Redesigning an antibody against an ANR family transcriptional regulator

The target was an ANR family transcriptional regulator from Enterobacter asburiae, possibly a single domain of it: MTAERRGLGKEAEERYIMMATKAAELERSGEYCSAAKAWRHDALFALHQKNEVWAESRAVLCSYRVPVERGSST

The starting antibody Fv, with its heavy and light chains each numbered sequentially: VH: EVQLVESGGGLVQPGGSLRLSCEASEITLSYYVMNWVRQAPGKGLEWVSIISVSGRTNYADSVKGRFTISRDNSKNTMYLQMNSLRAEDTAVYYCARINYENGSGFWGQGTLVTVSS VL: QSVLTQPPSVSAAPGQKVTISCSGSSSSIADSDISWYQQLPGTAPKLLIYDNDERPSGIPDRFSGSKSGTSATLGITGLQTGDEADYYCGTLDYIGVRLVFGGGTKLTVL

Folding the sequences together gives this model.
Amino acid sequence: MTAERRGLGKEAEERYIMMATKAAELERSGEYCSAAKAWRHDALFALHQKNEVWAESRAVLCSYRVPVERGSST
Amino acid sequence: EVQLVESGGGLVQPGGSLRLSCEASEITLSYYVMNWVRQAPGKGLEWVSIISVSGRTNYADSVKGRFTISRDNSKNTMYLQMNSLRAEDTAVYYCARINYENGSGFWGQGTLVTVSS
Amino acid sequence: QSVLTQPPSVSAAPGQKVTISCSGSSSSIADSDISWYQQLPGTAPKLLIYDNDERPSGIPDRFSGSKSGTSATLGITGLQTGDEADYYCGTLDYIGVRLVFGGGTKLTVL
Repeated sequence: MTAERRGLGKEAEERYIMMATKAAELERSGEYCSAAKAWRHDALFALHQKNEVWAESRAVLCSYRVPVERGSST
Repeated sequence: EVQLVESGGGLVQPGGSLRLSCEASEITLSYYVMNWVRQAPGKGLEWVSIISVSGRTNYADSVKGRFTISRDNSKNTMYLQMNSLRAEDTAVYYCARINYENGSGFWGQGTLVTVSS
Repeated sequence: QSVLTQPPSVSAAPGQKVTISCSGSSSSIADSDISWYQQLPGTAPKLLIYDNDERPSGIPDRFSGSKSGTSATLGITGLQTGDEADYYCGTLDYIGVRLVFGGGTKLTVL
């Protein structure tokens, strides 16, 4: 076993956290279309089902917040 | 070195079935978003299927209902079950990961599937 | 439905620089992370660039990537005859949950 293999679970969790942090920042700044996309991307990389469900829920909520004018999310 | 090794390709008649395998070394496959990608002779790359870290799947429209991606974590192996094969499914099939961290082994070397009468 | 468009071919002499473009619809690339792949004749694709401009270990710095607006660019300097290959851009479509590839660009050296 290499050192890379022993650390892969920690790296996968750190990757998820980094992506989730970026998605949350977009959401806080009101970039709801971009935030919804970021949360859906983040969900693909969740190790834990609870985090996957959370990320998908944030994506849905962000999609509802997108202004009606143009660029409606989905 | 991280390696992805595909197997299970071969010659099959239209309507037949094959099961492709992708065995990973030096990584735990379930920590990565994994894909099957195919390339018909002389053509470009065509995405086939994805499996997420949590096990959620999706498929190209051209293979939905006929192909099934799956994973056996105890064997560190991903599979593509291909049913109702057609001539247009003839291609080299690659497994590929999309978690683009440090390291190597992002694509396997491919396994050839030929669908011909 | 977004399509990634690449020129079908580019060429340049050994030692020179070439760029390969990858264009999408107006918004499809702006929020996407673009990867580039090299496929030498008769071989599997190899990752050259990820996250728009990052190189995996072992890829020399004469390969570079950039993204601006609706376009991504692969740059190759100091061209060698061994760089003759097909080059693909690709991205993960978050909405469709699928990989999307460009049509590929054949690079000819000389």

All structures here were predicted, and every effect on binding was computed from those models rather than measured.

1. The first variant changed heavy Val53 to Tyr. This CDR-H2 valine lay against the target's Phe45, Ala46 and Leu47, and its backbone hydrogen-bonded to that of Leu44. Predicted affinity fell, and the starting sequence remained the parent. The variant could not be placed reliably on the target, but a rigid aromatic ring may be too bulky for a spot so close to the target's backbone.

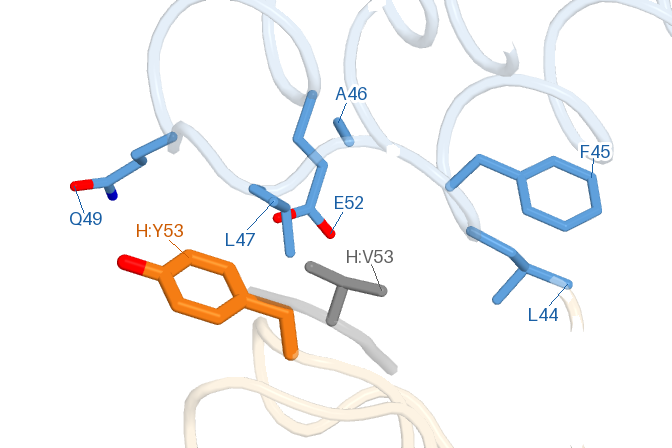
Heavy Val53 to Tyr near the target's Leu44, Phe45, Ala46 and Leu47, with the old side chain gray, the new one orange and the target's residues blue. Each close-up shows one of several predicted models, with close polar atoms joined by dashes; the text follows the consensus of the predictions, so the two can differ.

2. Heavy Val53 to Gly was paired with light Tyr94 to Gln, replacing a CDR-L3 tyrosine that touched the target's Lys37 and hydrogen-bonded to His41. Predicted affinity held steady, and neither change was kept. Gly53 only grazed Ala46, while Gln94 still reached Lys37 but lost His41. Apparently neither original side chain was indispensable.

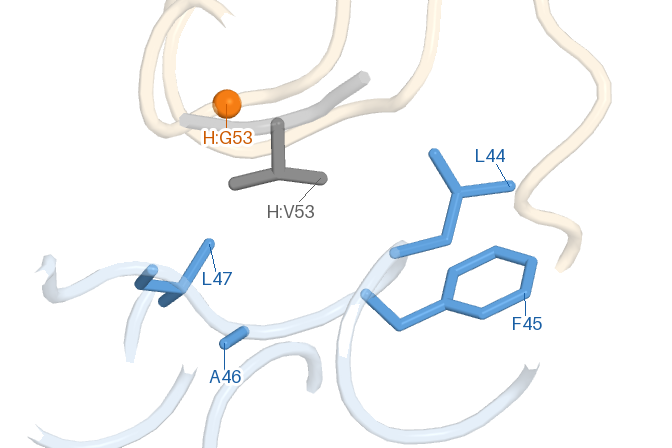
Heavy Val53 to Gly beside the target's Leu44, Phe45, Ala46 and Leu47.

3. Next came heavy Ser52 to Ile and heavy Val53 to Gln, at neighboring positions that both engaged the target's Leu44. This variant was expected to bind about as well as the parent sequence, which stayed in place. Ile52 still touched Leu44. Gln53 gave up the backbone bond to Leu44, but hydrogen-bonded to the backbone of Phe45 and stayed against Leu47, so the exchange may have been roughly even.

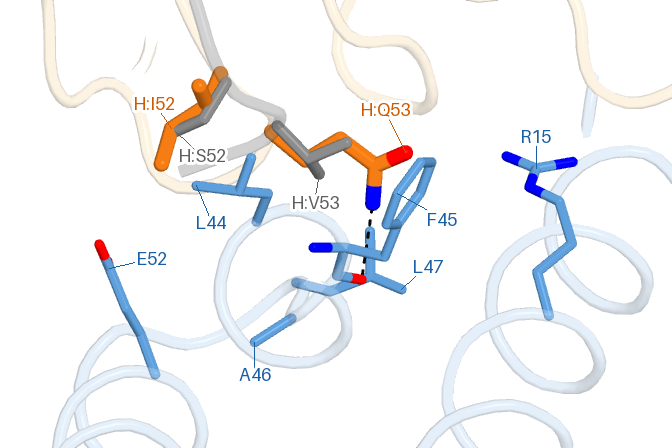
Heavy Ser52 to Ile and Val53 to Gln, with the target's Leu44, Phe45, Leu47 and Glu52.

4. Heavy Tyr31 to Lys was combined with heavy Glu101 to Ala. The CDR-H1 tyrosine rested on the target's Leu8, Gly9 and Leu47, while the CDR-H3 glutamate formed a salt bridge with Arg15 and sat near the like-charged Glu11. The pair was predicted to diminish binding and was dropped. No dependable model of the complex emerged, and the cost could have come from losing the ring, the salt bridge or both.

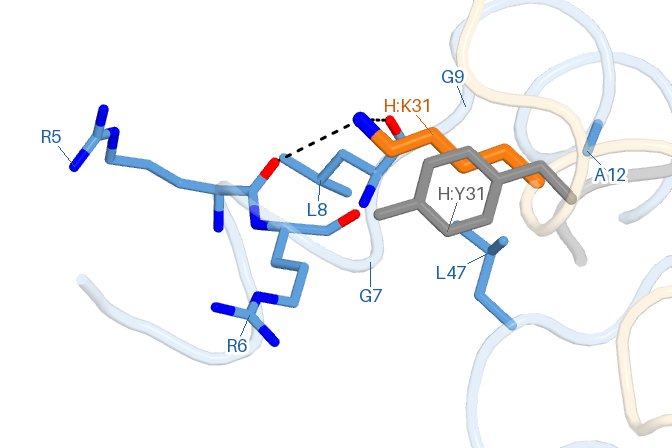
Heavy Tyr31 to Lys among the target's Leu8, Gly9, Ala12 and Leu47.

5. This variant changed heavy Tyr100 to Pro, at a CDR-H3 position with no consistent target contact. Predicted affinity rose, and the variant became the parent sequence. The proline made no consistent contact either, but the antibody shifted on the target. Heavy Tyr31 reached Ala12, and heavy Glu101 traded its salt bridge with Arg15 for a hydrogen bond to His41. Light Asp33 took over the salt bridge to Lys37 from light Asp31, and light Tyr94 reached Arg40. Proline restricts the backbone, so it may have helped indirectly by favoring a loop shape that seated the antibody better.

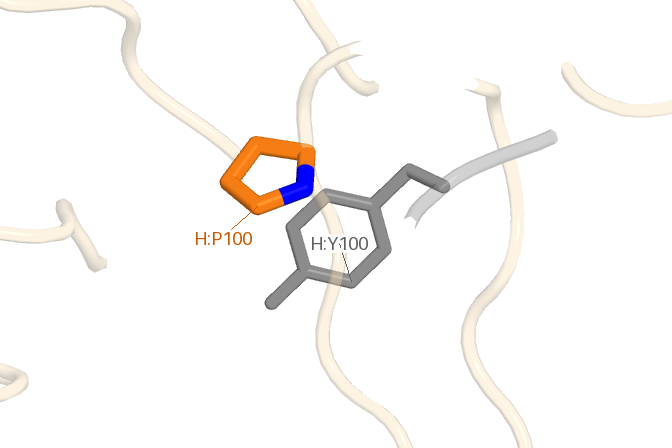
Heavy Tyr100 to Pro, with the old antibody laid onto the new pose and no target residue near enough to draw.

6. Heavy Tyr31 to His came with light Asp33 to Tyr. Tyr31 now covered the target's Leu8, Gly9 and Ala12, hydrogen-bonded to the backbone of Gly9, and used its own backbone to bond to Arg15. Asp33, in CDR-L1, paired with Lys37. Predicted affinity fell sharply, so both changes were discarded. The binding position was uncertain, but histidine offers a smaller, more polar ring and tyrosine cannot make a salt bridge, and either could have mattered.

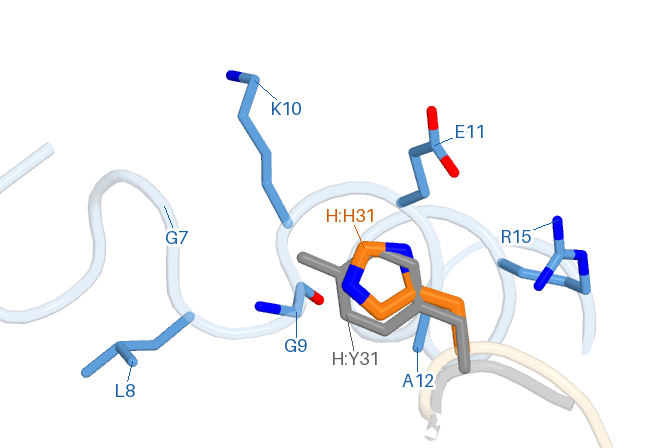
Heavy Tyr31 to His near the target's Leu8, Gly9, Ala12 and Arg15.

7. In CDR-H2, heavy Arg56 to Leu replaced a residue that formed salt bridges with the target's Glu52 and Glu56. The result was expected to be a weaker binder, and the arginine stayed. Although the model gave no trustworthy contacts, the likely reason was charge: leucine is short and nonpolar, and has nothing to offer an acidic patch.

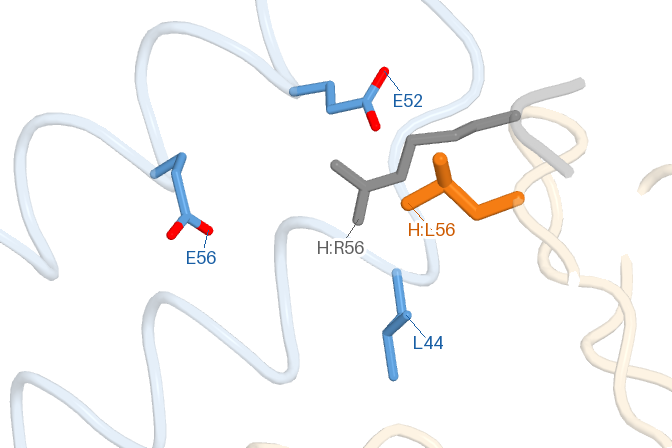
Heavy Arg56 to Leu with the target's Leu44, Glu52 and Glu56.

8. Heavy Tyr31 to Trp was tried with heavy Glu101 to Asn. The tyrosine lay along the target's Leu8, Gly9 and Ala12, and the glutamate hydrogen-bonded to His41. Together they were predicted to diminish binding greatly, and the parent sequence was retained. The complex was too uncertain to reveal new contacts. Tryptophan is larger and lacks tyrosine's hydroxyl, while asparagine is shorter than glutamate and uncharged, but their effects could not be separated.

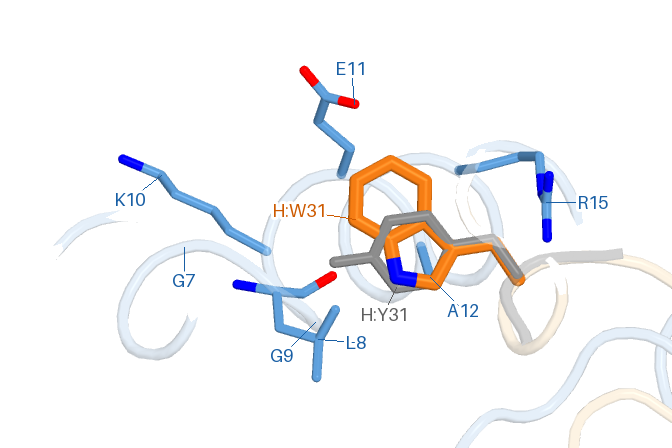
Heavy Tyr31 to Trp, laid onto the earlier design's pose beside the target's Leu8, Gly9, Ala12 and Arg15.

9. Heavy Tyr31 to Lys was then tested alone, removing the ring from the target's Leu8, Gly9 and Ala12. Predicted affinity fell, and the change was not kept. Again no convincing binding position emerged, but this time the loss could be traced to position 31. A flexible, charged chain probably covers this small nonpolar surface poorly, and it would put a positive charge near Arg15.

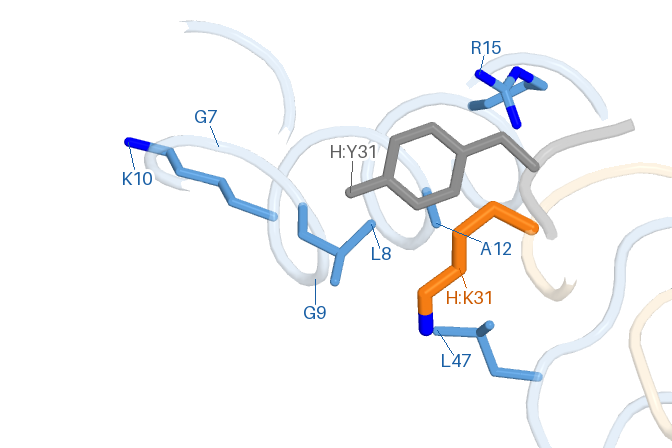
Heavy Tyr31 to Lys near the target's Leu8, Gly9, Ala12 and Arg15.

10. The next changes were heavy Ser52 to Asp, where the serine touched the target's Leu44, and light Asp33 to Glu, where the aspartate paired with Lys37. This variant was expected to be a much weaker binder and was set aside. Its placement on the target was unreliable. Asp52 would bring a negative charge next to Leu44 and the target's Glu52, a plausible penalty, though the longer Glu33 might also have fitted Lys37 poorly.

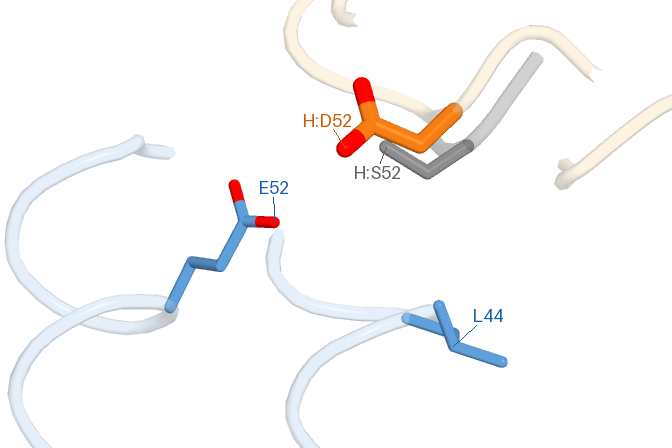
Heavy Ser52 to Asp, laid onto the earlier design's pose with the target's Leu44 and Glu52.

11. Heavy Ser54 to Ala was joined by heavy Asn99 to Asp. The serine hydrogen-bonded to the target's Glu52 and, backbone to backbone, to Ala46, while the asparagine lay against Phe45. The pair was predicted to boost binding, and both changes entered the parent sequence. Ala54 kept the backbone bond and nestled against His48 and Glu52. Heavy Ser52 picked up a hydrogen bond to Glu52, and heavy Arg56 touched that glutamate but lost its salt bridge to it. Asp99 stayed against Phe45 and added a hydrogen bond to His41. A carboxylate is a good acceptor for histidine and a methyl group adds nonpolar contact, so either change could have supplied the gain.

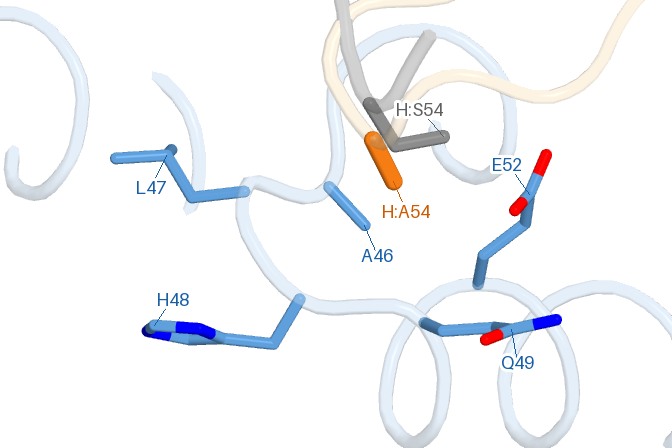
Heavy Ser54 to Ala beside the target's Ala46, His48 and Glu52.

12. Heavy Ile98 to Ser altered a CDR-H3 residue that had touched the target's Phe45 at the start but no longer made steady contact. Predicted affinity was essentially unchanged, and Ile98 was retained. Ser98 only brushed Phe45. Heavy Pro100 reached Arg15 and His41, and heavy Arg56 regained its salt bridge to Glu52, while heavy Asp99 lost Phe45 and heavy Glu101 lost its hydrogen bond to His41. These shifts may have canceled out.

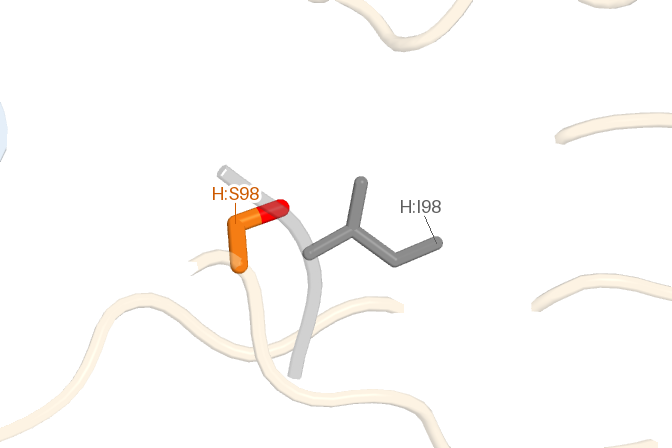
Heavy Ile98 to Ser, with no target residue close enough to draw.

13. Light Tyr94 to Leu replaced a ring that now lay across the target's Lys37, Arg40, His41 and Leu44, without its original hydrogen bond to His41. The variant was expected to be a stronger binder and became the parent sequence. Leu94 kept Lys37, Arg40 and His41 but no longer reached Leu44, so the contacts alone did not explain the gain. A compact hydrophobic side chain may simply fit better against the nonpolar stems of the lysine and arginine.

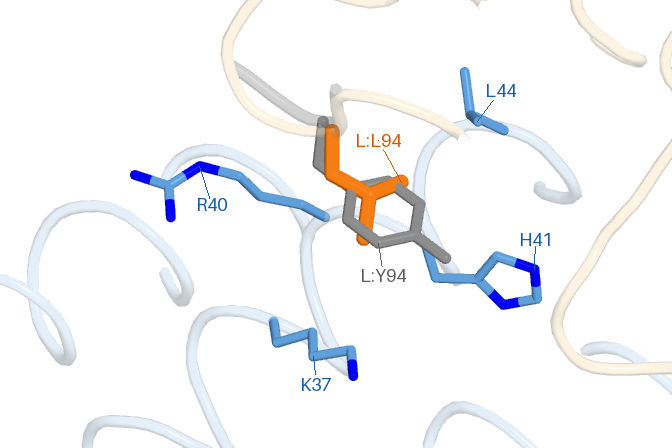
Light Tyr94 to Leu with the target's Lys37, Arg40, His41 and Leu44.

14. Light Ser28 to Tyr changed a CDR-L1 residue with no regular target contact. It was predicted to leave binding much as it was, and was not adopted. The tyrosine found no lasting contact either, suggesting that this position lay outside the interface.

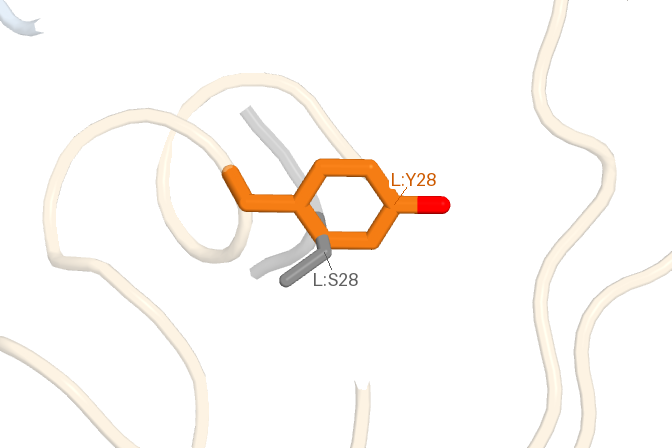
Light Ser28 to Tyr, with the old antibody laid onto the new pose and no target residue within drawing range.

15. Heavy Val53 to Pro was combined with heavy Ile98 to Ser. The valine touched the target from Leu44 through Leu47 and bonded to the backbone of Leu44, while the isoleucine made no steady contact. Predicted affinity stayed about level, and the parent sequence stood. Pro53, which has no backbone NH, lost the bond to Leu44 but kept Phe45 and Leu47, and Ser98 again skimmed Phe45. Heavy Pro100 gained contacts with Arg15, His41 and Phe45, perhaps offsetting the hydrogen bonds lost from heavy Ser52 to Glu52 and from heavy Asp99 to His41.

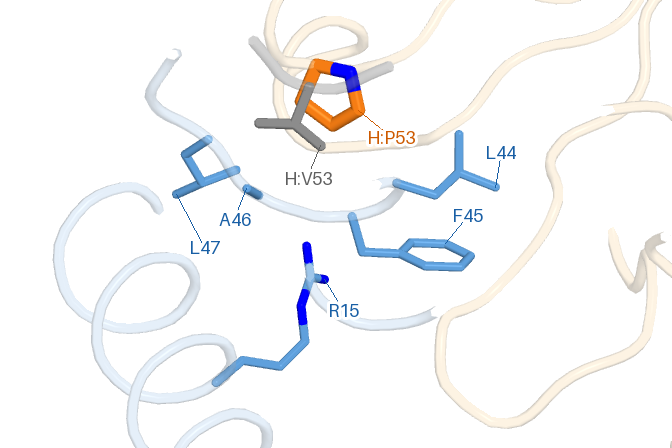
Heavy Val53 to Pro near the target's Leu44, Phe45, Ala46 and Leu47.

The best design overall was variant 13, carrying heavy Ser54 to Ala, Asn99 to Asp and Tyr100 to Pro, plus light Tyr94 to Leu. Its predicted binding was far stronger than that of the starting antibody, though confidence in the modelled interface was only moderate.

Its sequence was: VH: EVQLVESGGGLVQPGGSLRLSCEASEITLSYYVMNWVRQAPGKGLEWVSIISVAGRTNYADSVKGRFTISRDNSKNTMYLQMNSLRAEDTAVYYCARIDPENGSGFWGQGTLVTVSS VL: QSVLTQPPSVSAAPGQKVTISCSGSSSSIADSDISWYQQLPGTAPKLLIYDNDERPSGIPDRFSGSKSGTSATLGITGLQTGDEADYYCGTLDLIGVRLVFGGGTKLTVL

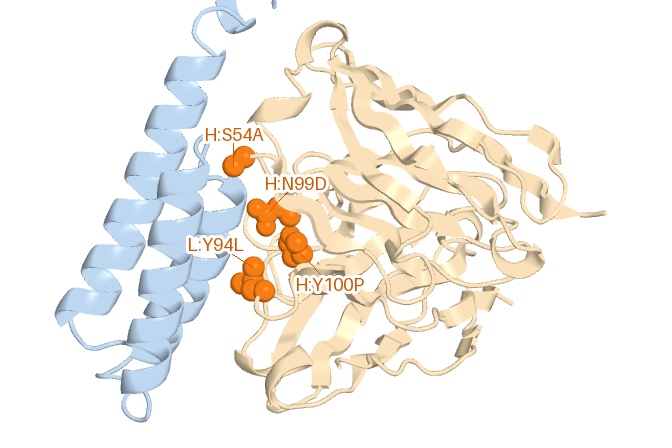
The whole final complex, with the target pale blue, the antibody pale orange and the side chains that differ from the start as orange spheres.

Against this target, the predictions favored covering the stretch from Leu44 to Leu47, where a helix runs into a loop, with modest side chains: heavy Val33, Ser52, Val53 and Ala54, the last two also bonding backbone to backbone. On the same helix, they favored light Leu94 against Lys37, Arg40 and His41. Heavy Tyr31 was the preferred cover for the target's Leu8, Gly9 and Ala12, since every variant that replaced it did worse, though only lysine was tested alone.

The favored charges complemented the target: heavy Arg56 facing Glu52 and Glu56, light Asp33 facing Lys37, and heavy Asp99 beside His41, whose benefit was seen only together with Ala54. Proline at heavy 100 was favored without steady contact of its own, while heavy 98 and light 28 mattered little. The predictions argued against a bulky ring at heavy 53, lysine at heavy 31 and leucine in place of the charge at heavy 56, and more tentatively against an acid at heavy 52 or replacing light Asp33.